Scientist: The target is a carrier domain-containing protein from Pseudomonadota.

Its sequence is: MADEAAIRDMILATLAEVNEEREEPFDLAPGPALILYGSGGVFDSMGLVNFLTTVEEKLEDDLGVTVSLTSEKAVSRKVSPFASVEALTGFVMEEIAEADGADTPLQAAAS

The starting minibinder, 92 residues long, is: SFAEDLREAVDRLGTDKDSIRRVIEELRDVLEELEREGSSSPRFPALMFLARLLLDVLEKQAKAGKIDPKDIERVKRVLERFVEELEAYENQ

Here is the predicted structure of the unmutated complex.
């Protein structure tokens, strides 16, 4: 079962990686509270797309989990997954839990 | 339909400026139609957000002096997902 701390650490490591490529690095000190996109966010539109697709790739490569972070489902949440690293981590954890249960949501029902 | 027109443009998307501008045109048409419909669907704000995000990305790429193929591949993946979701919205 995927560990929330491991997901959070992977997201933070990915932030550090993309920050190394930037001409003007953003401040990583906020850690899980770091705002990703929108007011106070560290990414512009292309930066967000690159970051989210990189996280998706790492989730699949390292954990074997397929999660879409740029879906209508992700964007329509009350708390945006892009509001902070913490919010993104929470969305990933919810998607992992749904995938484990949702592949047969009612198949275990008595026949 | 708007989703079919966008899908055709997205299928041809590459690093050339003409393919990028074609997708920009189709996304603008989608945005205009969504705004004209004035939908109260709970999916509408999400579709508008995604369309505007993608449009902003593509407009910057169209003006860039250098276009990284990996950036286009990633944008195309997000666009393909958006097209699927737009088709679902149209069929409600």
């Amino acid at each position: 079962m995927a560990d929330e701390a491991a997901i959070r650490d992977m997201i933070l490591a990915t932030l550090a990686e993309v920050n190394e490529e930037r001409e003007e690095p953003f401040d990583l000190a906020p850690g899980p509270a770091l705002i990703l996109y929108g007011s106070g966010g560290v990414f512009d539109s292309m930066g967000l797309v690159n970051f989210l697709t990189t996280v998706e790739e790492k989730l699949e490569d390292d954990l074997g989990v397929t999660v879409s972070l740029t879906s209508e489902k992700a964007v329509s949440r009350k708390v945006s997954p892009f509001a902070s690293v913490e919010a993104l981590t929470g969305f990933v954890m919810e998607e992992i839990a749904e995938a484990d249960g949702a592949d047969t949501p009612l198949q275990a029902a008595a026949s | 339909s708007f989703a079919e027109d966008l899908r055709e443009a997205v299928d041809r998307l590459g690093t050339d400026k003409d393919s990028i501008r074609r997708v920009i045109e189709e996304l603008r048409d989608v945005l205009e139609e969504l705004e004209r419909e004035g939908s109260s669907s709970p999916r509408f704000p999400a579709l508008m957000f995604l369309a505007r995000l993608l449009l902003d990305v593509l407009e910057k790429q169209a003006k860039a002096g250098k276009i990284d193929p990996k950036d286009i591949e990633r944008v195309k993946r997000v666009l393909e997902r958006f097209v699927e979701e737009l088709e679902a919205y149209e069929n409600q």

Where does it sit?

Colleague: Its third and fourth helices cover a mostly helical site, including target Ser45 to Glu57, Ser68 to Ser76, and the loop residues Tyr37 and Phe82. All structures and binding changes here are computed predictions, not observations.

Scientist: What does Arg81Thr do? On binder helix 4, the arginine forms a salt bridge with target Glu56 and hydrogen bonds with Ser68 and Thr70.

Colleague: The mutant is predicted to bind worse. Threonine makes no lasting contact and the binder shifts, probably because this side chain cannot reach that polar patch.

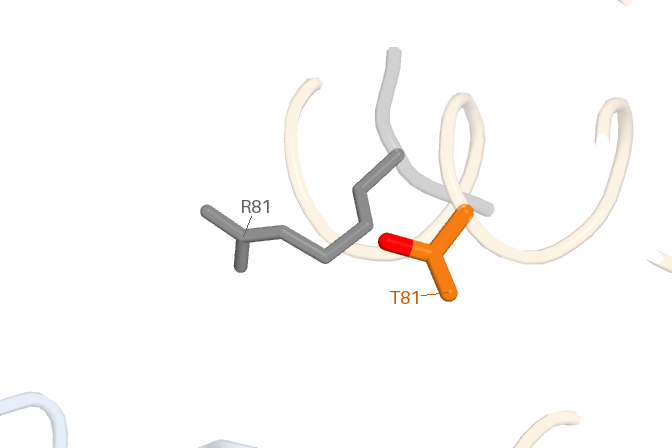
Arg81Thr, with the old binder overlaid on the new pose, old side chain gray and new orange; target residues, otherwise blue, are too distant to draw. Only one of the repeated predictions is pictured each time, with dashes for its possible hydrogen bonds; some don't hold up in repeat predictions, and the text doesn't count them.

Scientist: And Glu25Gly, on helix 2, where the glutamate has no steady target contact?

Colleague: Predicted affinity is about the same. Glycine makes no contact either, and the starting sequence remains the working design.

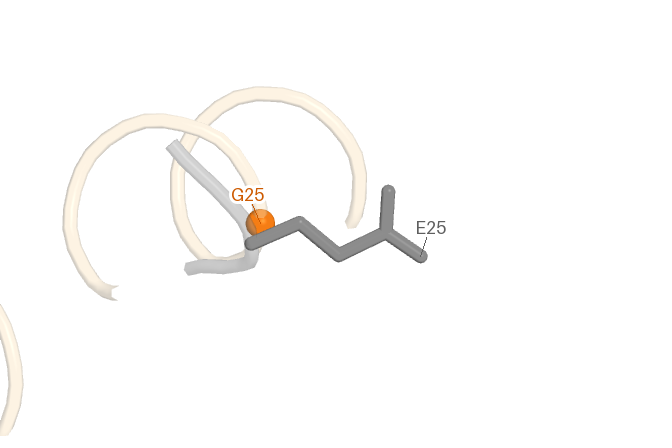
Glu25Gly, with no target residue near enough to draw.

Scientist: What about Lys60Leu + Arg74Asn + Arg81Glu? Besides Arg81, this changes binder Lys60, which grazes target Asp44 and Ser45, and binder Arg74, which bonds to target Thr53, Thr54 and Glu57.

Colleague: It is predicted to bind far worse, with no reliable placement. Removing both arginines from an acidic surface may be responsible, though no mutation is isolated.

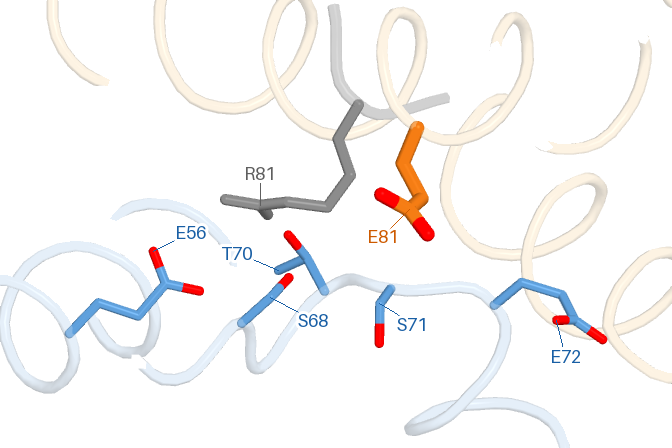
Arg81Glu overlaid on the earlier pose, with target Glu56, Ser68 and Thr70.

Scientist: And Phe49Tyr + Leu50Phe + Val75Leu? The originals rest, respectively, against target Tyr37, Val75 and Phe82; target Glu72 and Val75; and target Met46.

Colleague: These are expected to reduce affinity sharply, leaving the binding geometry uncertain. Each adds bulk, so together they may overcrowd the hydrophobic contacts.

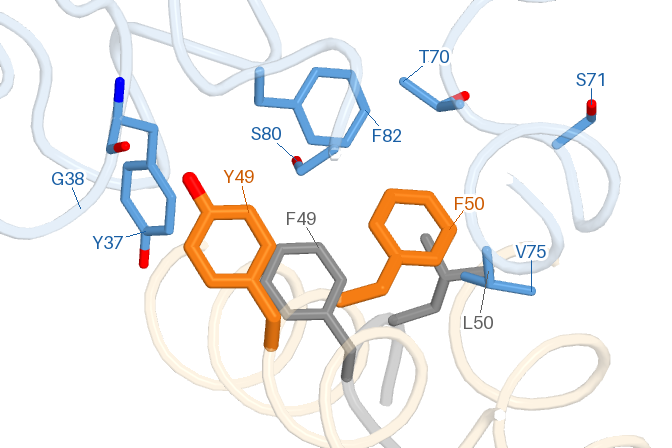
Leu50Phe + Phe49Tyr, with target Tyr37, Val75 and Phe82.

Scientist: What if that same Leu50 changes alone, as Leu50Arg?

Colleague: Predicted binding hardly changes, so leucine stays. Arginine hydrogen-bonds to the backbone of target Thr70, while binder Arg81 loses its bond to that residue. Its long stem still meets target Val75, perhaps substituting for leucine.

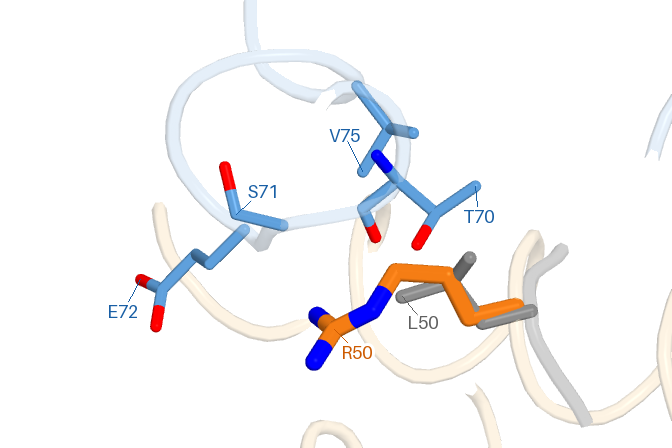
Leu50Arg, with target Thr70, Ser71, Glu72 and Val75.

Scientist: How about Ala46Ser + Arg74Tyr + Arg81Met? That replaces both salt-bridging arginines and an alanine touching target Glu72, Val75 and Ser76.

Colleague: This mutant is predicted to bind much worse and cannot be placed confidently. Lost charge pairing is a plausible cause, but the serine could contribute.

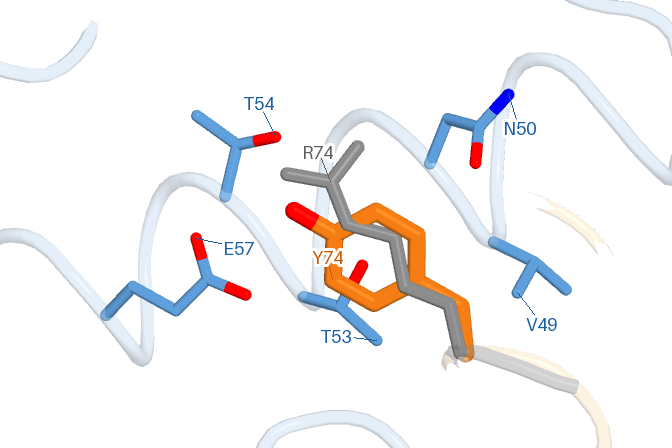
Arg74Tyr overlaid on the earlier pose, with target Asn50, Thr53, Thr54 and Glu57.

Scientist: And Gln61Ala, where the glutamine only brushes target Met46?

Colleague: No real change in affinity is expected, and it is not kept. Alanine has no steady contact, and binder Ile67 replaces binder Asp71 against the methionine, apparently an even trade.

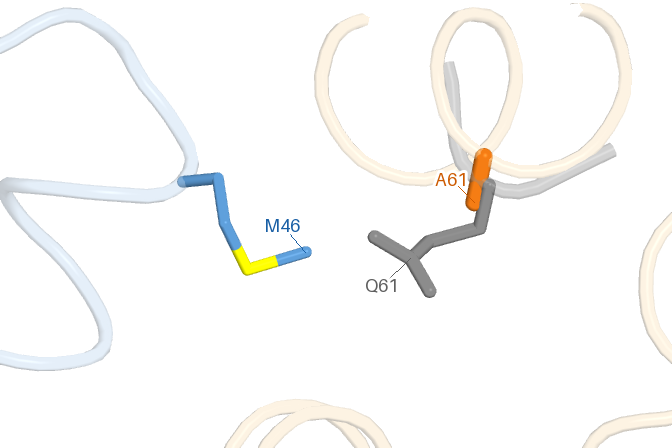
Gln61Ala, with target Met46.

Scientist: What of Leu53Arg? This helix 3 leucine nestles among target Tyr37, Ser45 and Leu48.

Colleague: That alone is expected to reduce affinity greatly, and no dependable pose emerges. It probably forces a charge into a largely nonpolar spot, with little compensation for shedding water.

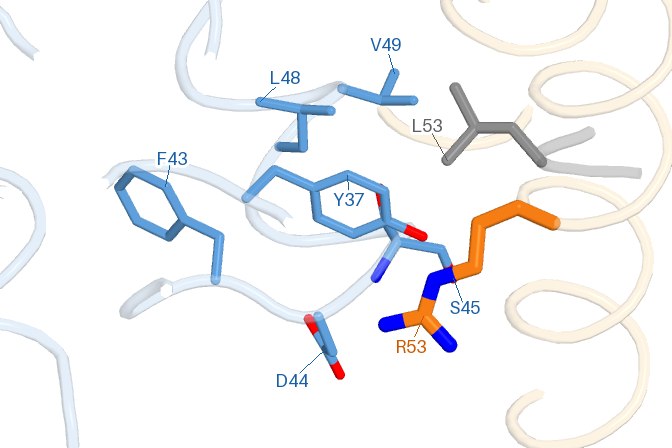
Leu53Arg overlaid on the earlier pose, with target Tyr37, Ser45 and Leu48.

Scientist: And Arg43Tyr, where the arginine forms a salt bridge with target Glu72?

Colleague: It is predicted to bind about as well. Tyrosine still leans on that glutamate, suggesting the charge pair is dispensable. The working design is still the original.

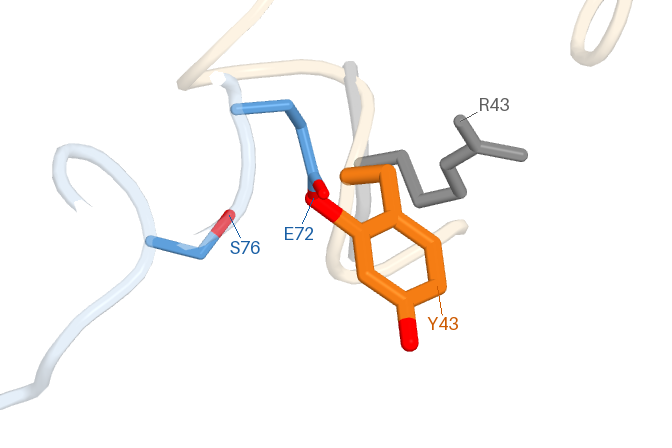
Arg43Tyr, with target Glu72 and Ser76.

Scientist: What about Lys60Leu + Gln61Ala + Asp71Ser? The lysine and glutamine skim the target, while the aspartate touches target Met46 and hydrogen-bonds to Asn50.

Colleague: This is predicted to bind better and becomes the working design. The new side chains make only light contact, and binder Ile67 replaces binder Val75 against target Met46. The contacts don't explain the gain, and Gln61Ala alone was neutral.

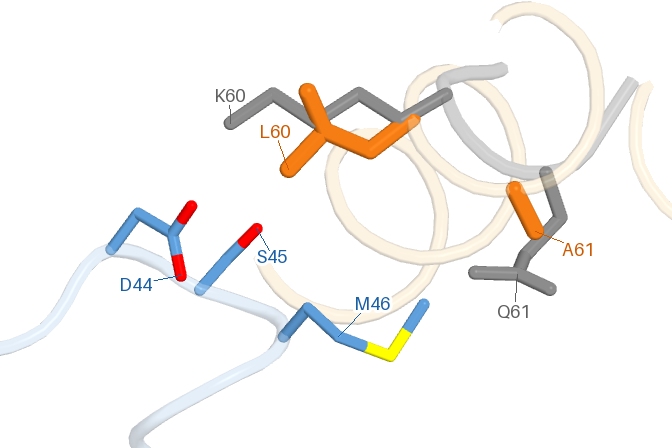
Lys60Leu + Gln61Ala, with target Asp44, Ser45 and Met46.

Scientist: From there, Val57Ala + Arg81Gln? The valine lies against target Ser45 and Met46, and the arginine still bonds to target Glu56, Ser68 and Thr70.

Colleague: The pair is expected to enhance affinity and is carried forward. Glutamine lacks the salt bridge but keeps a hydrogen bond to target Ser68. Alanine retains valine's neighbours, binder Leu53 reaches target Val49, and binder Ser71 and Val75 meet target Met46. The smaller residue may let the helices settle closer, though either mutation could be responsible.

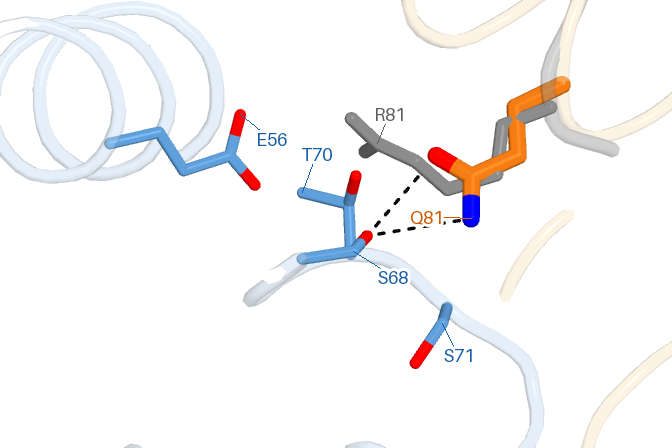
Arg81Gln, with target Glu56, Ser68, Thr70 and Ser71.

Scientist: And Leu60Glu + Arg74Asn + Gln81Glu? The leucine touches target Asp44, the arginine pairs with target Glu57, and the glutamine bonds to target Ser68.

Colleague: Predicted affinity stays level, so these are not adopted. Binder Glu60 bonds to the backbone of target Ser45 and Met46, but sits near the like-charged Asp44. Binder Asn74 bonds to target Asn50 and Thr53, binder Glu81 to target Ser68 and Thr70, and binder Lys70 picks up target Glu57. Gains may offset losses.

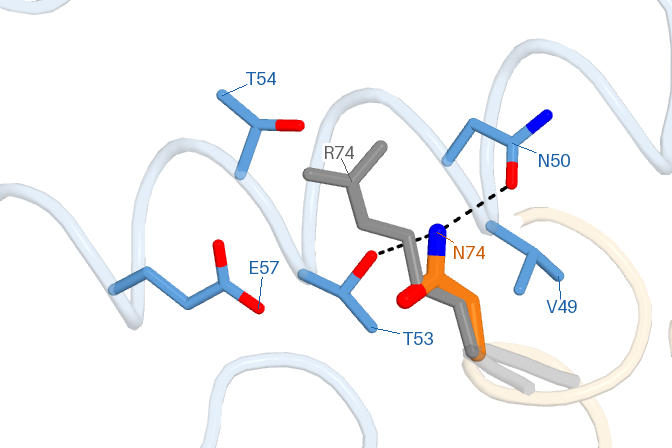
Arg74Asn, with target Asn50, Thr53 and Glu57.

Scientist: How does Leu53Gln + Ala57Tyr + Glu85His fare? The leucine sits by target Tyr37 and Leu48, the alanine by target Ser45 and Met46, and the glutamate by target Ser71 and Glu72.

Colleague: It is predicted to bind far worse, without a trustworthy pose. A polar group in the hydrophobic patch and a large ring in alanine's space are both suspects.

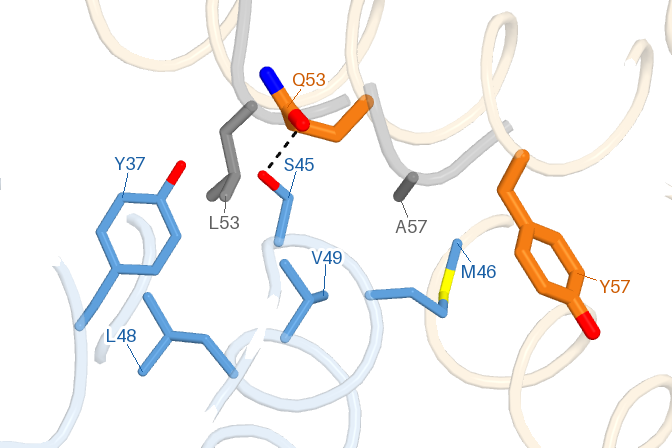
Leu53Gln + Ala57Tyr, with target Tyr37, Ser45, Met46 and Leu48.

Scientist: And Glu85Val alone? That glutamate also hydrogen-bonds to the backbone of target Glu72, close to its acidic side chain.

Colleague: It is expected to enhance affinity and joins the working design. Valine stays against target Glu72. Relief of charge repulsion probably outweighs losing the hydrogen bond and some nearby packing.

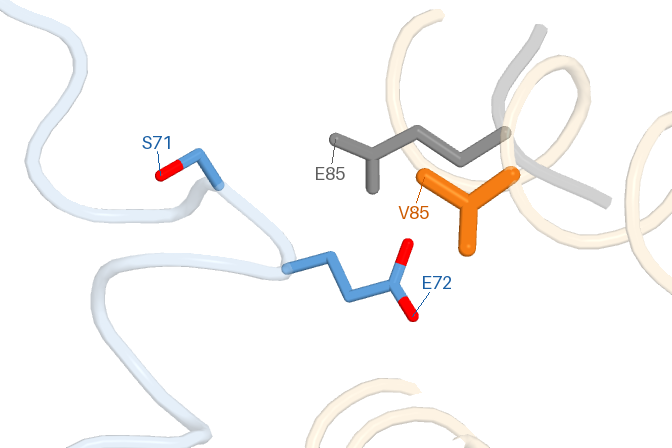
Glu85Val, with target Ser71 and Glu72.

Scientist: What about Leu50Met + Ala57Ser + Ser71Lys? The leucine touches target Val75, the alanine target Ser45 and Met46, and the serine target Met46 and Asn50.

Colleague: The mutant is predicted to bind much worse. Methionine keeps leucine's contact and binder Ser57 adds bonds to the target backbone, but lysine loses the packing against target Met46 and the bond to Asn50. A poorer fit around that target methionine is one possible cause.

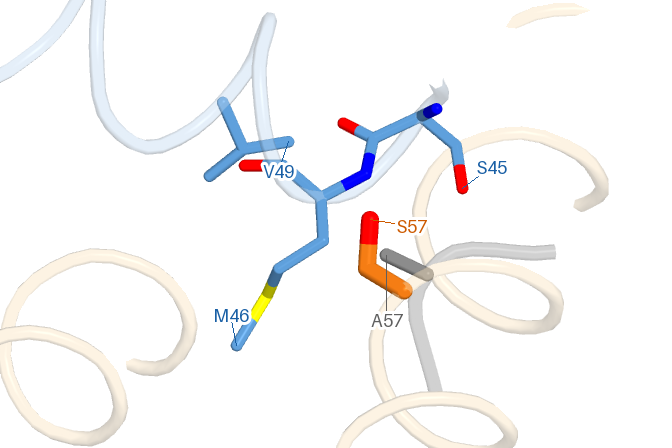
Ala57Ser, with target Ser45, Met46 and Val49.

Scientist: And Asp56Thr + Leu60Thr + Gln81His? The aspartate grazes target Ser45, the leucine meets target Asp44, and the glutamine now bonds to target Ser68 and Thr70.

Colleague: Together they are expected to reduce affinity severely. Binder Thr56 settles against target Ser45, but the other two lose steady contact, which may account for the drop.

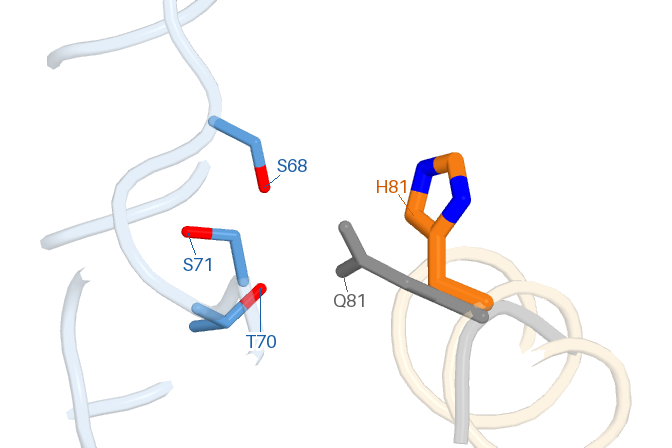
Gln81His, with target Ser68, Thr70 and Ser71.

Scientist: What of Arg43Tyr + Leu53Asn + Leu60Met? The originals contact target Glu72, the patch around target Leu48, and target Asp44, respectively.

Colleague: It is predicted to bind far worse, and its placement is unresolved. Arg43Tyr was neutral earlier, so suspicion falls on another polar replacement for binder Leu53, without clearing Leu60Met.

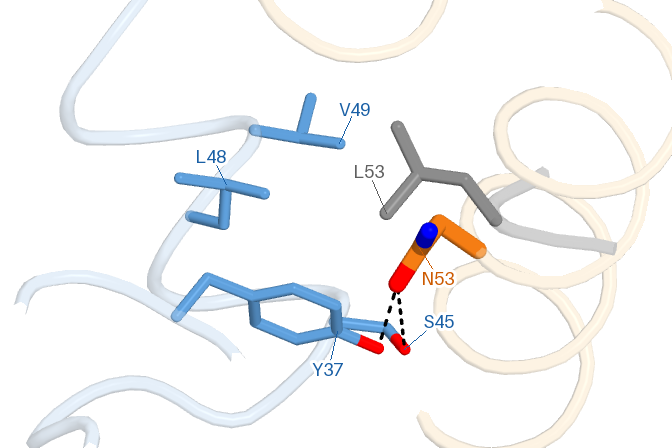
Leu53Asn, with target Tyr37, Ser45, Leu48 and Val49.

Scientist: And Ala46Trp + Leu50Thr + Ala61Val? Both alanines only skim the target, while the leucine rests on target Val75.

Colleague: These are expected to reduce affinity greatly. Tryptophan bonds to target Thr70's backbone and covers target Ser71, Glu72 and Val75, and the new valine meets target Met46. However, binder Thr50 makes no steady contact, and binder Val75 leaves target Val49. Added bulk seemingly cannot replace the original fit.

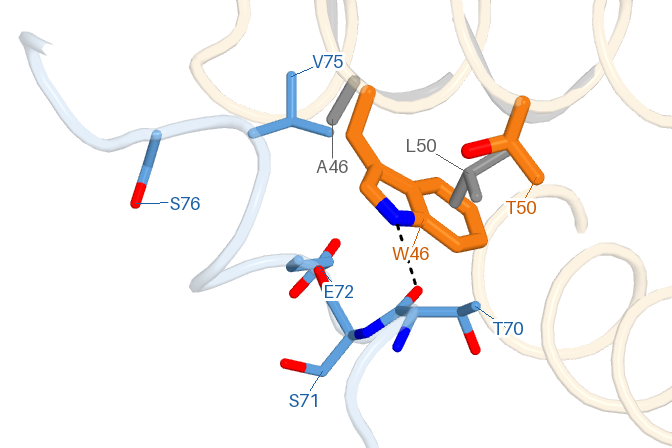
Ala46Trp + Leu50Thr, with target Thr70, Ser71, Glu72 and Val75.

Scientist: How about Ala61Glu + Gln81Arg + Val85Ala? The alanine brushes target Met46, the glutamine bonds to target Ser68 and Thr70, and the valine touches target Glu72.

Colleague: This one is predicted to bind worse. Arginine regains the salt bridge to target Glu56, but binder Glu61 and Ala85 scarcely reach the target. Losing valine's packing may contribute, though the effects cannot be separated.

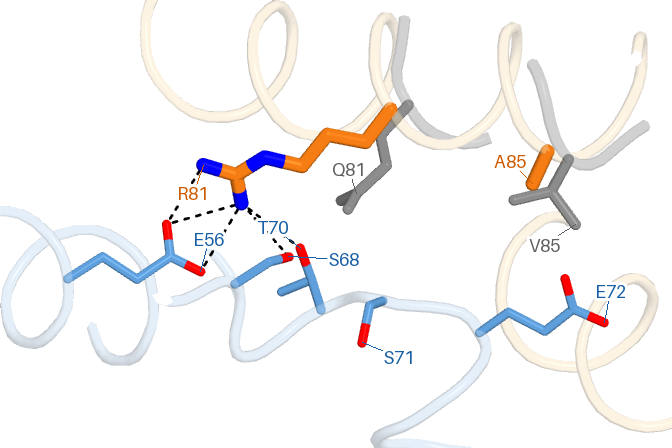
Gln81Arg + Val85Ala, with target Glu56, Ser68, Thr70 and Glu72.

Scientist: Which design comes out best overall?

Colleague: The one carrying Val57Ala + Lys60Leu + Gln61Ala + Asp71Ser + Arg81Gln + Glu85Val. It is predicted to bind far better than the start, with a confidently modelled interface.

Its sequence is: SFAEDLREAVDRLGTDKDSIRRVIEELRDVLEELEREGSSSPRFPALMFLARLLLDALELAAKAGKIDPKSIERVKRVLEQFVEVLEAYENQ

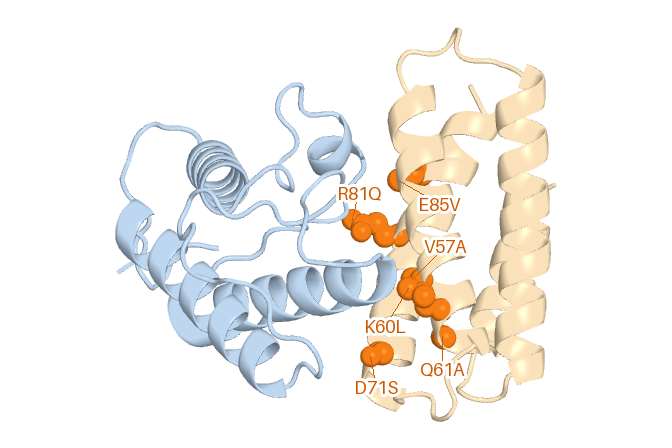
The whole final complex, target pale blue and binder pale orange, with side chains that differ from the start as orange spheres.

Scientist: So what does this target want from a binder?

Colleague: The predictions favor a hydrophobic face on binder helix 3: Leu53 against target Tyr37, Leu48 and Val49, binder Phe49 and Leu50 against target Val75, and a small alanine at binder position 57 beside target Ser45 and Met46.

On helix 4, they favor binder Ser71 and Val75 around target Met46, and a positive charge near target Glu57, supplied by binder Arg74 and Arg77. Binder position 81 suits a polar side chain that reaches target Ser68, such as glutamine, with no salt bridge required. Binder position 85 suits a nonpolar valine beside target Glu72.

They disfavor a charge at binder position 53, a short side chain at 81 and an acid at 85. Polar replacements at 53 and extra bulk across the hydrophobic face also look worth avoiding, although that evidence comes only from combined mutations.